Designing a minibinder against a NUDIX domain-containing protein

The target is a NUDIX domain-containing protein from an Actinomycetes bacterium.

Target sequence: MPSYYRDQDAPLPNRPRNVGVCFIVEIDGGVLIDTREDDGSQAFTGGTLEEGESVHEALARELSEETGLEIGDMTLLGVFSDPSRLVAYRDGAVHRLLSLAFVVTPKPGTRPRASDESLELRIVSRAELRDLAFWPAHRPIRDAYLAFDGDVFVA

Starting binder sequence: MSRREELLEEARYHLEQAERYADSDPLQAIVYFALLLDALREAKSNSPEAREIKRRGVKVAERVLTPSQAESAERAFDAFLGDDDDQ

Here is the predicted structure of the unmutated complex.
Amino acid sequence: MPSYYRDQDAPLPNRPRNVGVCFIVEIDGGVLIDTREDDGSQAFTGGTLEEGESVHEALARELSEETGLEIGDMTLLGVFSDPSRLVAYRDGAVHRLLSLAFVVTPKPGTRPRASDESLELRIVSRAELRDLAFWPAHRPIRDAYLAFDGDVFVA
Amino acid sequence: MSRREELLEEARYHLEQAERYADSDPLQAIVYFALLLDALREAKSNSPEAREIKRRGVKVAERVLTPSQAESAERAFDAFLGDDDDQ
Repeated sequence: MPSYYRDQDAPLPNRPRNVGVCFIVEIDGGVLIDTREDDGSQAFTGGTLEEGESVHEALARELSEETGLEIGDMTLLGVFSDPSRLVAYRDGAVHRLLSLAFVVTPKPGTRPRASDESLELRIVSRAELRDLAFWPAHRPIRDAYLAFDGDVFVA
Repeated sequence: MSRREELLEEARYHLEQAERYADSDPLQAIVYFALLLDALREAKSNSPEAREIKRRGVKVAERVLTPSQAESAERAFDAFLGDDDDQ
């Protein structure tokens, strides 16, 4: 699904906002990055909160499904709710995306594996992360992570 | 009911949920806190009600976030309130 951030050509939202979670997984001295099948852009892993789940359940499920990893430690990076962050779906639905982004250290002893929905998981350095062609809705999250000094970032 | 009034009611609901969960389930409280922030951003109100919601929201942030994170949240609340002249 295409996404948009501060894009004058973006479609207008026509559905209620989605609430999602985003994982910045720190592993082996780098950050885990997913290569998106649809356009080859790079993104953090994550997903949407589902009805009937606690936040902890959703975080654990999404991380496991996307990467096969288990949560060790986790810190909130920030809340990302800029109204220009949009995701467009094939059925014509366009949602604003409210994201809670977490910096996650996985439990020791597990290795990431790509899910059926991902082309490739890579571990990239912070320097590489700055230059990646990022999925637009995740660009402000990447920028906040690179500037991160322990503050909650609200964008 | 106006859109602003609807947003303030939404913000109050999320604030109450965040307060309810702050000690027992801090991650759940953080989700409600995020929804609270988002509703206030859209409302752009500086009414007595909006200021009370902000005051209580800052107290929740202090309970569930680190001190520096709570300061960042307070700055966000301040940025989301409307003009001081709206009273």

All structures and outcomes described here are computer predictions, and none has been tested by experiment.

The first variant makes the substitution L65→W in a loop of the starting binder, which serves as the template. It underperforms in silico. Leucine only grazes the target's L76, whereas tryptophan rests against it, but elsewhere the binder's D38 loses its salt bridge to the target's R96. The bulky ring may shift the binder enough to cost more than it adds. The template keeps L65.

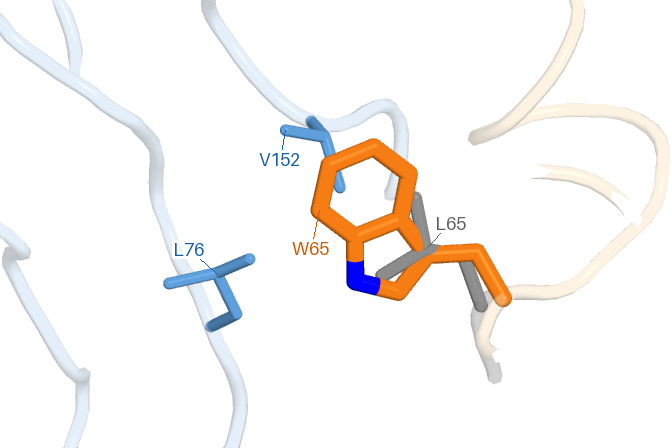
Binder substitution L65→W near target L76 and V152, with the old side chain in gray, the new one in orange and target residues in blue. Each close-up shows one of several predicted models, with close polar atoms joined by dashes; the text goes by what most predictions agree on, which may be fewer bonds.

Pairing I30→W in the binder's helix 2 with S72→I in helix 4 has a strongly negative predicted effect. In the template, I30 lightly touches the target's L76 and L100, and S72 hydrogen bonds to the target backbone at V152. The variant cannot be placed reliably on the target. Tryptophan may be too large, and isoleucine has no hydroxyl for that bond, but their effects cannot be separated.

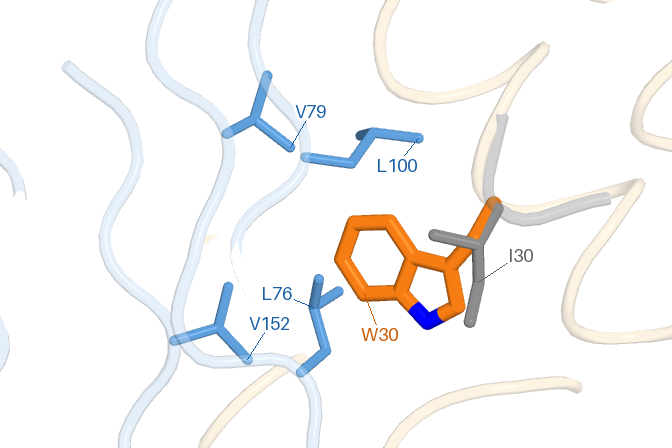
I30→W with target residues L76, V79, L100 and V152.

With Q28→Y in helix 2 and L65→V in the loop, the binder underperforms the template in silico by a wide margin. The original Q28 and L65 only brush the target's V55 and L76, respectively, yet the variant has no dependable binding pose. Such light contacts do not explain so large a drop. Neither substitution is kept.

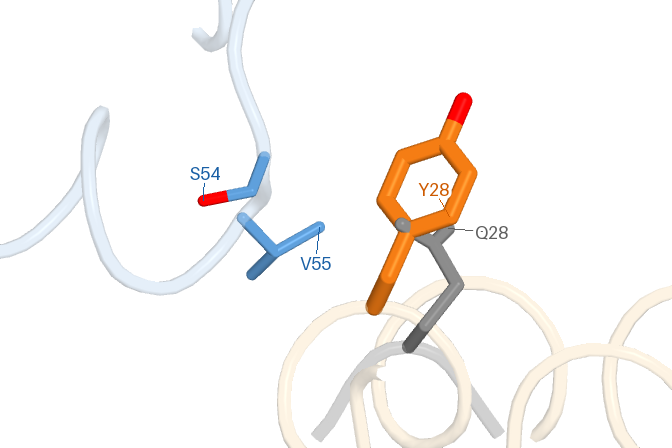
Q28→Y with target residues S54 and V55.

The next variant combines H14→N in helix 1 with S68→G in helix 4, and it outperforms the template in silico. Position 14 makes no consistent target contact before or after. S68 hydrogen bonds to the target's D151, while glycine only skims that residue. The contacts offer no clear reason for the gain, and neither substitution can be credited alone. Both pass into the new template.

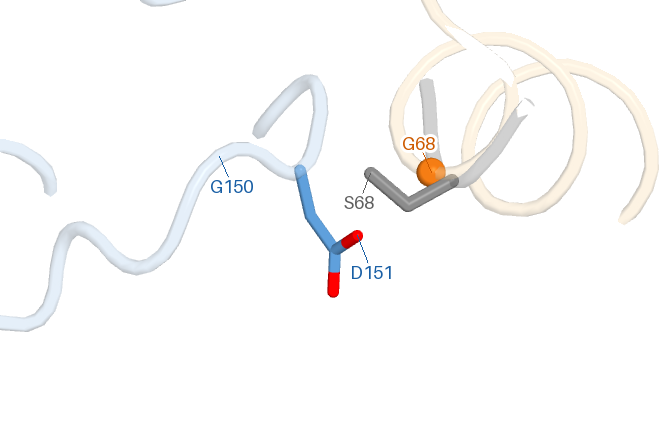
S68→G with target residues G150 and D151.

For E10→Q in helix 1 together with D38→L in helix 2, the predicted effect is strongly negative. The template's E10 forms a salt bridge with the target's R17. Its D38 pairs with the target's R17 and R96 while lying against S81 and L98. The variant has no trustworthy pose, plausibly because it removes the negative charges that complement these arginines. Both acids stay in the template.

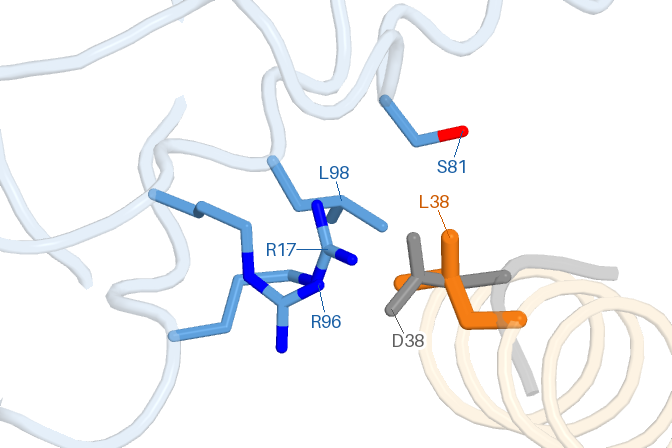
D38→L with target residues R17, S81, R96 and L98.

The single substitution E42→M, in helix 2, has a positive predicted effect. Although E42 forms a salt bridge with the target's R96 in the starting design, it hardly reaches that residue in the current template. Methionine settles against both P83 and R96 of the target. Its flexible, nonpolar side chain probably suits the proline ring and the hydrocarbon stretch of the arginine better than a loosely engaged charge does. M42 is carried forward.

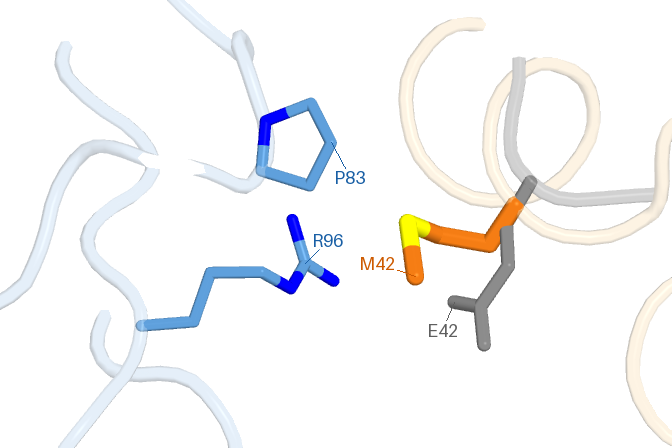
E42→M with target residues P83 and R96.

A variant carrying T66→Y in the binder's loop greatly underperforms in silico. Threonine hydrogen bonds to the target's D151, while tyrosine bonds to the backbone of V152 and leans on V152 and V154. Helix 2 changes too. The binder's I30, A34 and L35 gain contacts with the target's L100, S81 and R17, but its L27, Q28 and V31 lose their packing against the target's M74, V55 and L49. The larger ring seems to tip the binder away from that hydrophobic patch. T66 is retained.

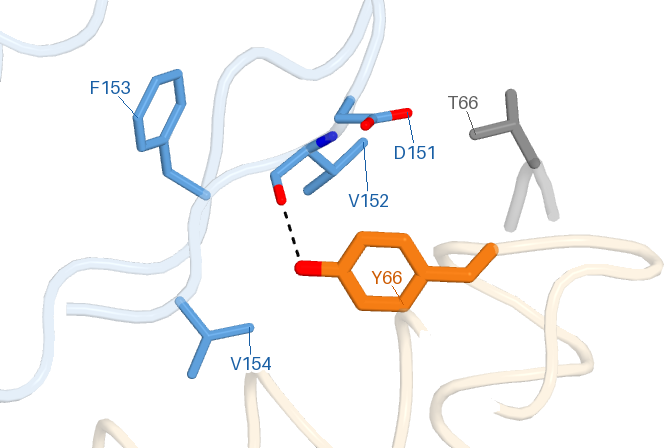
T66→Y with target residues D151, V152, F153 and V154.

When R41→Q in helix 2 accompanies F80→L in helix 4, the predicted effect is negative. On the target, the arginine spans S81, D82 and P83, forming a salt bridge with D82 and hydrogen bonds with S81 and the backbone of A155. Glutamine manages only a bond to the S81 backbone and contact with P83. The binder's F80 rests on the target's A155, but leucine finds no steady partner. The binder's D38 and M42 also slip off the target's L98 and P83. Both replacements probably lack the necessary reach, and the template is unchanged.

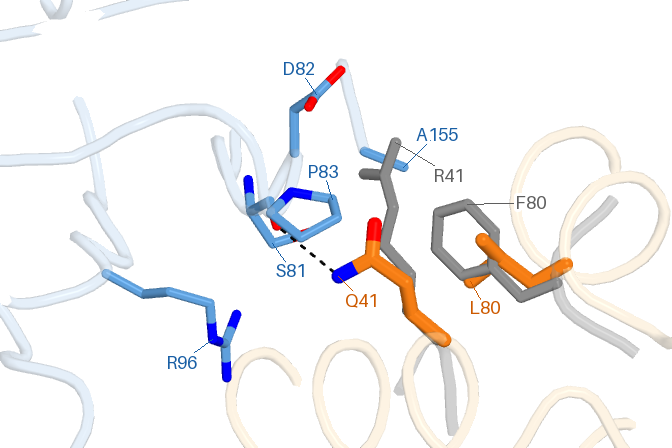
R41→Q and F80→L with target residues S81, D82, P83, R96 and A155.

Q69→F and S72→V, both in helix 4, give a variant that underperforms in silico. In the template, Q69 hydrogen bonds to the target backbone at L76 and lies against D151 and F153, while S72 now bonds to the target backbone at F153. The phenylalanine instead contacts the target's V152 and V154, and the valine contacts V154. Neither new side chain can hydrogen bond, so nonpolar packing appears to be a poor exchange here. The polar pair stays.

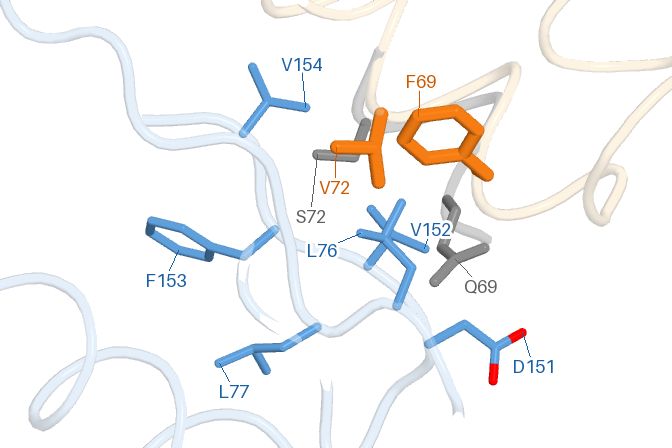
Q69→F and S72→V with target residues L76, L77 and D151 through V154.

The predicted effect of G82→A, in a binder loop, is essentially neutral. Neither glycine nor alanine makes a lasting contact with the target, so the added methyl group presumably has little to act on. The template keeps its glycine.

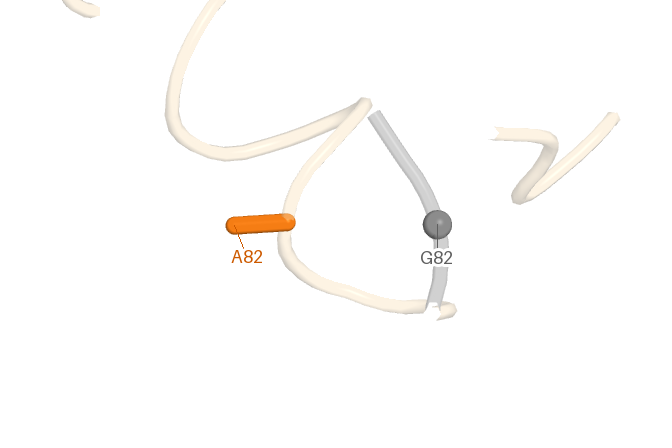
G82→A, with the old binder overlaid on the new pose and no target residue near enough to draw.

Another variant brings L27→F and R41→F into helix 2, and it underperforms heavily in silico. L27 nestles against the target's V55, H56 and M74, and phenylalanine there trades V55 for F102. At binder position 41, phenylalanine keeps only the contact with the target's P83, giving up the arginine's salt bridge and hydrogen bonds. The binder's M42 also loses the target's R96. The missing polar contacts are a likely cause, though position 27 may contribute. Both substitutions are dropped.

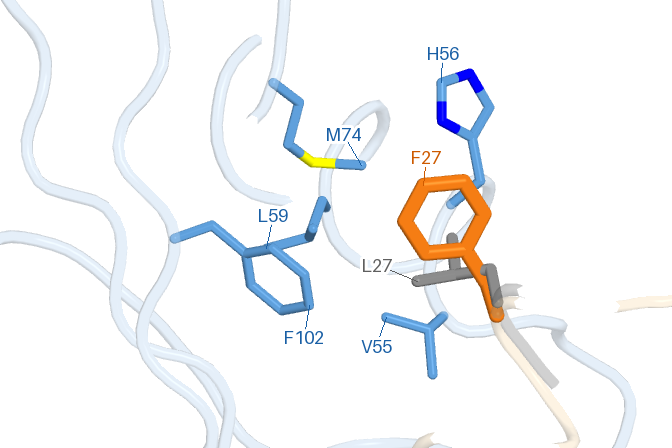
L27→F with target residues V55, H56, L59, M74 and F102.

On its own, F80→Q in helix 4 has a negative predicted effect. The phenylalanine ring sits against the target's A155, whereas glutamine makes only glancing contact with the target's S81. As with the earlier leucine, replacing the ring removes the packing, which suggests that this position benefits from a large nonpolar surface. F80 remains.

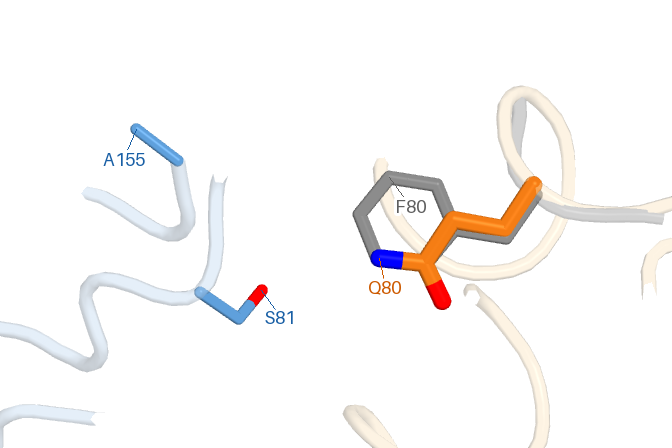
F80→Q with target residues S81 and A155.

Combining D38→N in helix 2 with S72→D in helix 4 makes the binder underperform sharply in silico. In the template, D38 pairs with the target's R17 and R96, and S72 bonds to the target backbone at F153. No reliable pose emerges for the variant. Asparagine keeps roughly the shape of aspartate without its charge, so the result fits the idea that position 38 needs an acid. However, the new charge at position 72, beside a hydrophobic stretch of the target, could also be responsible. The template stands.

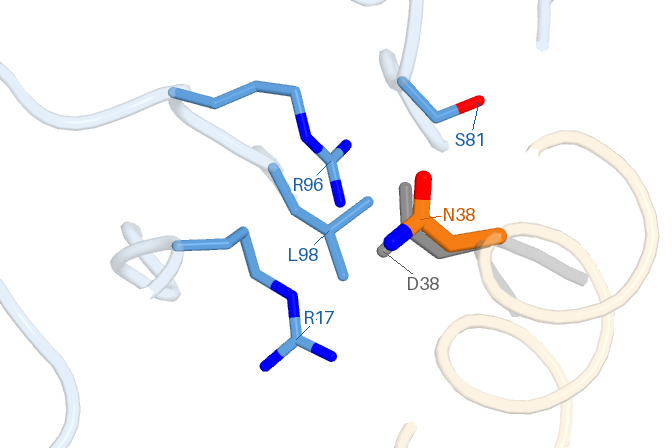
D38→N, with the variant overlaid on the template's pose, beside target residues R17, S81, R96 and L98.

L27→S in helix 2 and A76→W in helix 4 together have a large negative predicted effect. Serine scarcely reaches the target's V55, H56 and M74, which leucine covers, and the binder's Q28 comes away from V55. Alanine only grazes the target's A155, while tryptophan presses on V152 and V154. The binder's S72 and R75 also gain polar contacts with the target's D151, and its L35 meets the target's L98. These gains may not repay uncovering the hydrophobic patch, or the tryptophan may itself displace the binder. Neither substitution is adopted.

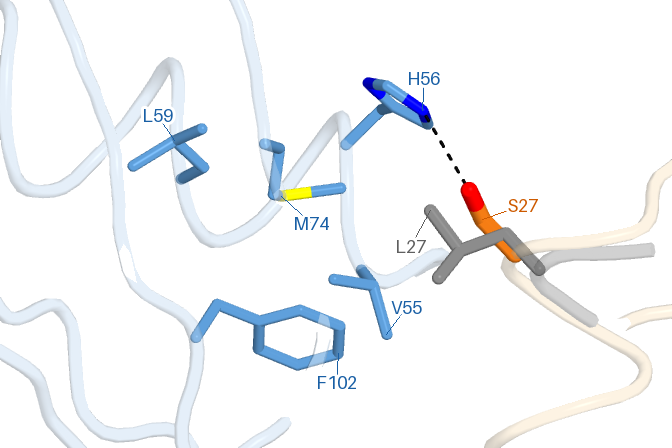
L27→S with target residues V55, H56, L59, M74 and F102.

A variant with L35→I in helix 2 and F77→L in helix 4 outperforms the template in silico. L35 sits loosely near the target's R17, V19 and L98, whereas isoleucine fits against V19. Position 77 has no steady target contact in either form, and the binder's L27 loses its contact with the target's M74. Isoleucine branches closer to the backbone, which may suit V19, although an effect of L77 within the binder cannot be excluded. Both substitutions are kept.

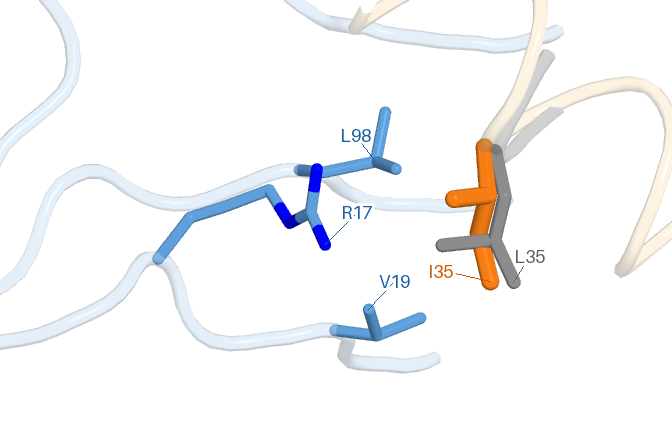
L35→I with target residues R17, V19 and L98.

This variant is the best design overall, carrying H14→N, L35→I, E42→M, S68→G and F77→L. It far outperforms the starting binder in silico, and its interface is predicted with confidence.

Final binder sequence: MSRREELLEEARYNLEQAERYADSDPLQAIVYFAILLDALRMAKSNSPEAREIKRRGVKVAERVLTPGQAESAERALDAFLGDDDDQ

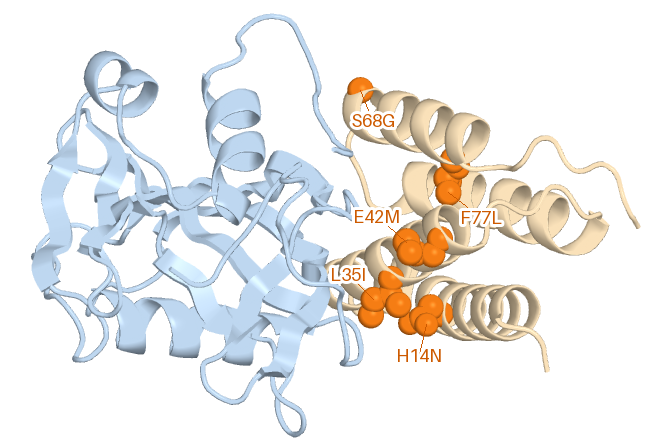
The whole final complex, with the target in pale blue, the binder in pale orange and the side chains that differ from the start as orange spheres.

The predictions favor a binder whose helix 2 lays small or medium nonpolar side chains along the target's hydrophobic surface. L27 covers the target's V55, H56, L59 and F102, V31 meets its L49 and V55, A34 fits against its V79 and L100, and I35 reaches its V19. Beside this surface, they favor acids at binder positions 10 and 38 facing the target's R17 and R96, arginine at 41 for the target's loop from S81 to P83, and methionine at 42 against P83 and R96.

On helix 4, the favored arrangement has polar Q69 and S72 hydrogen bonding to the target backbone, while small A73 and A76 and aromatic F80 lie against the target's F153 and V154. The predictions argue against bulky rings at binder positions 65 and 66 and against removing the ring at 80. With less certainty, since these substitutions come only in pairs, they also discourage neutralizing D38 or R41, shrinking L27 and replacing Q69 or S72. New contacts are generally not favored when they come at the expense of these salt bridges, backbone hydrogen bonds or the packing around the target's V55.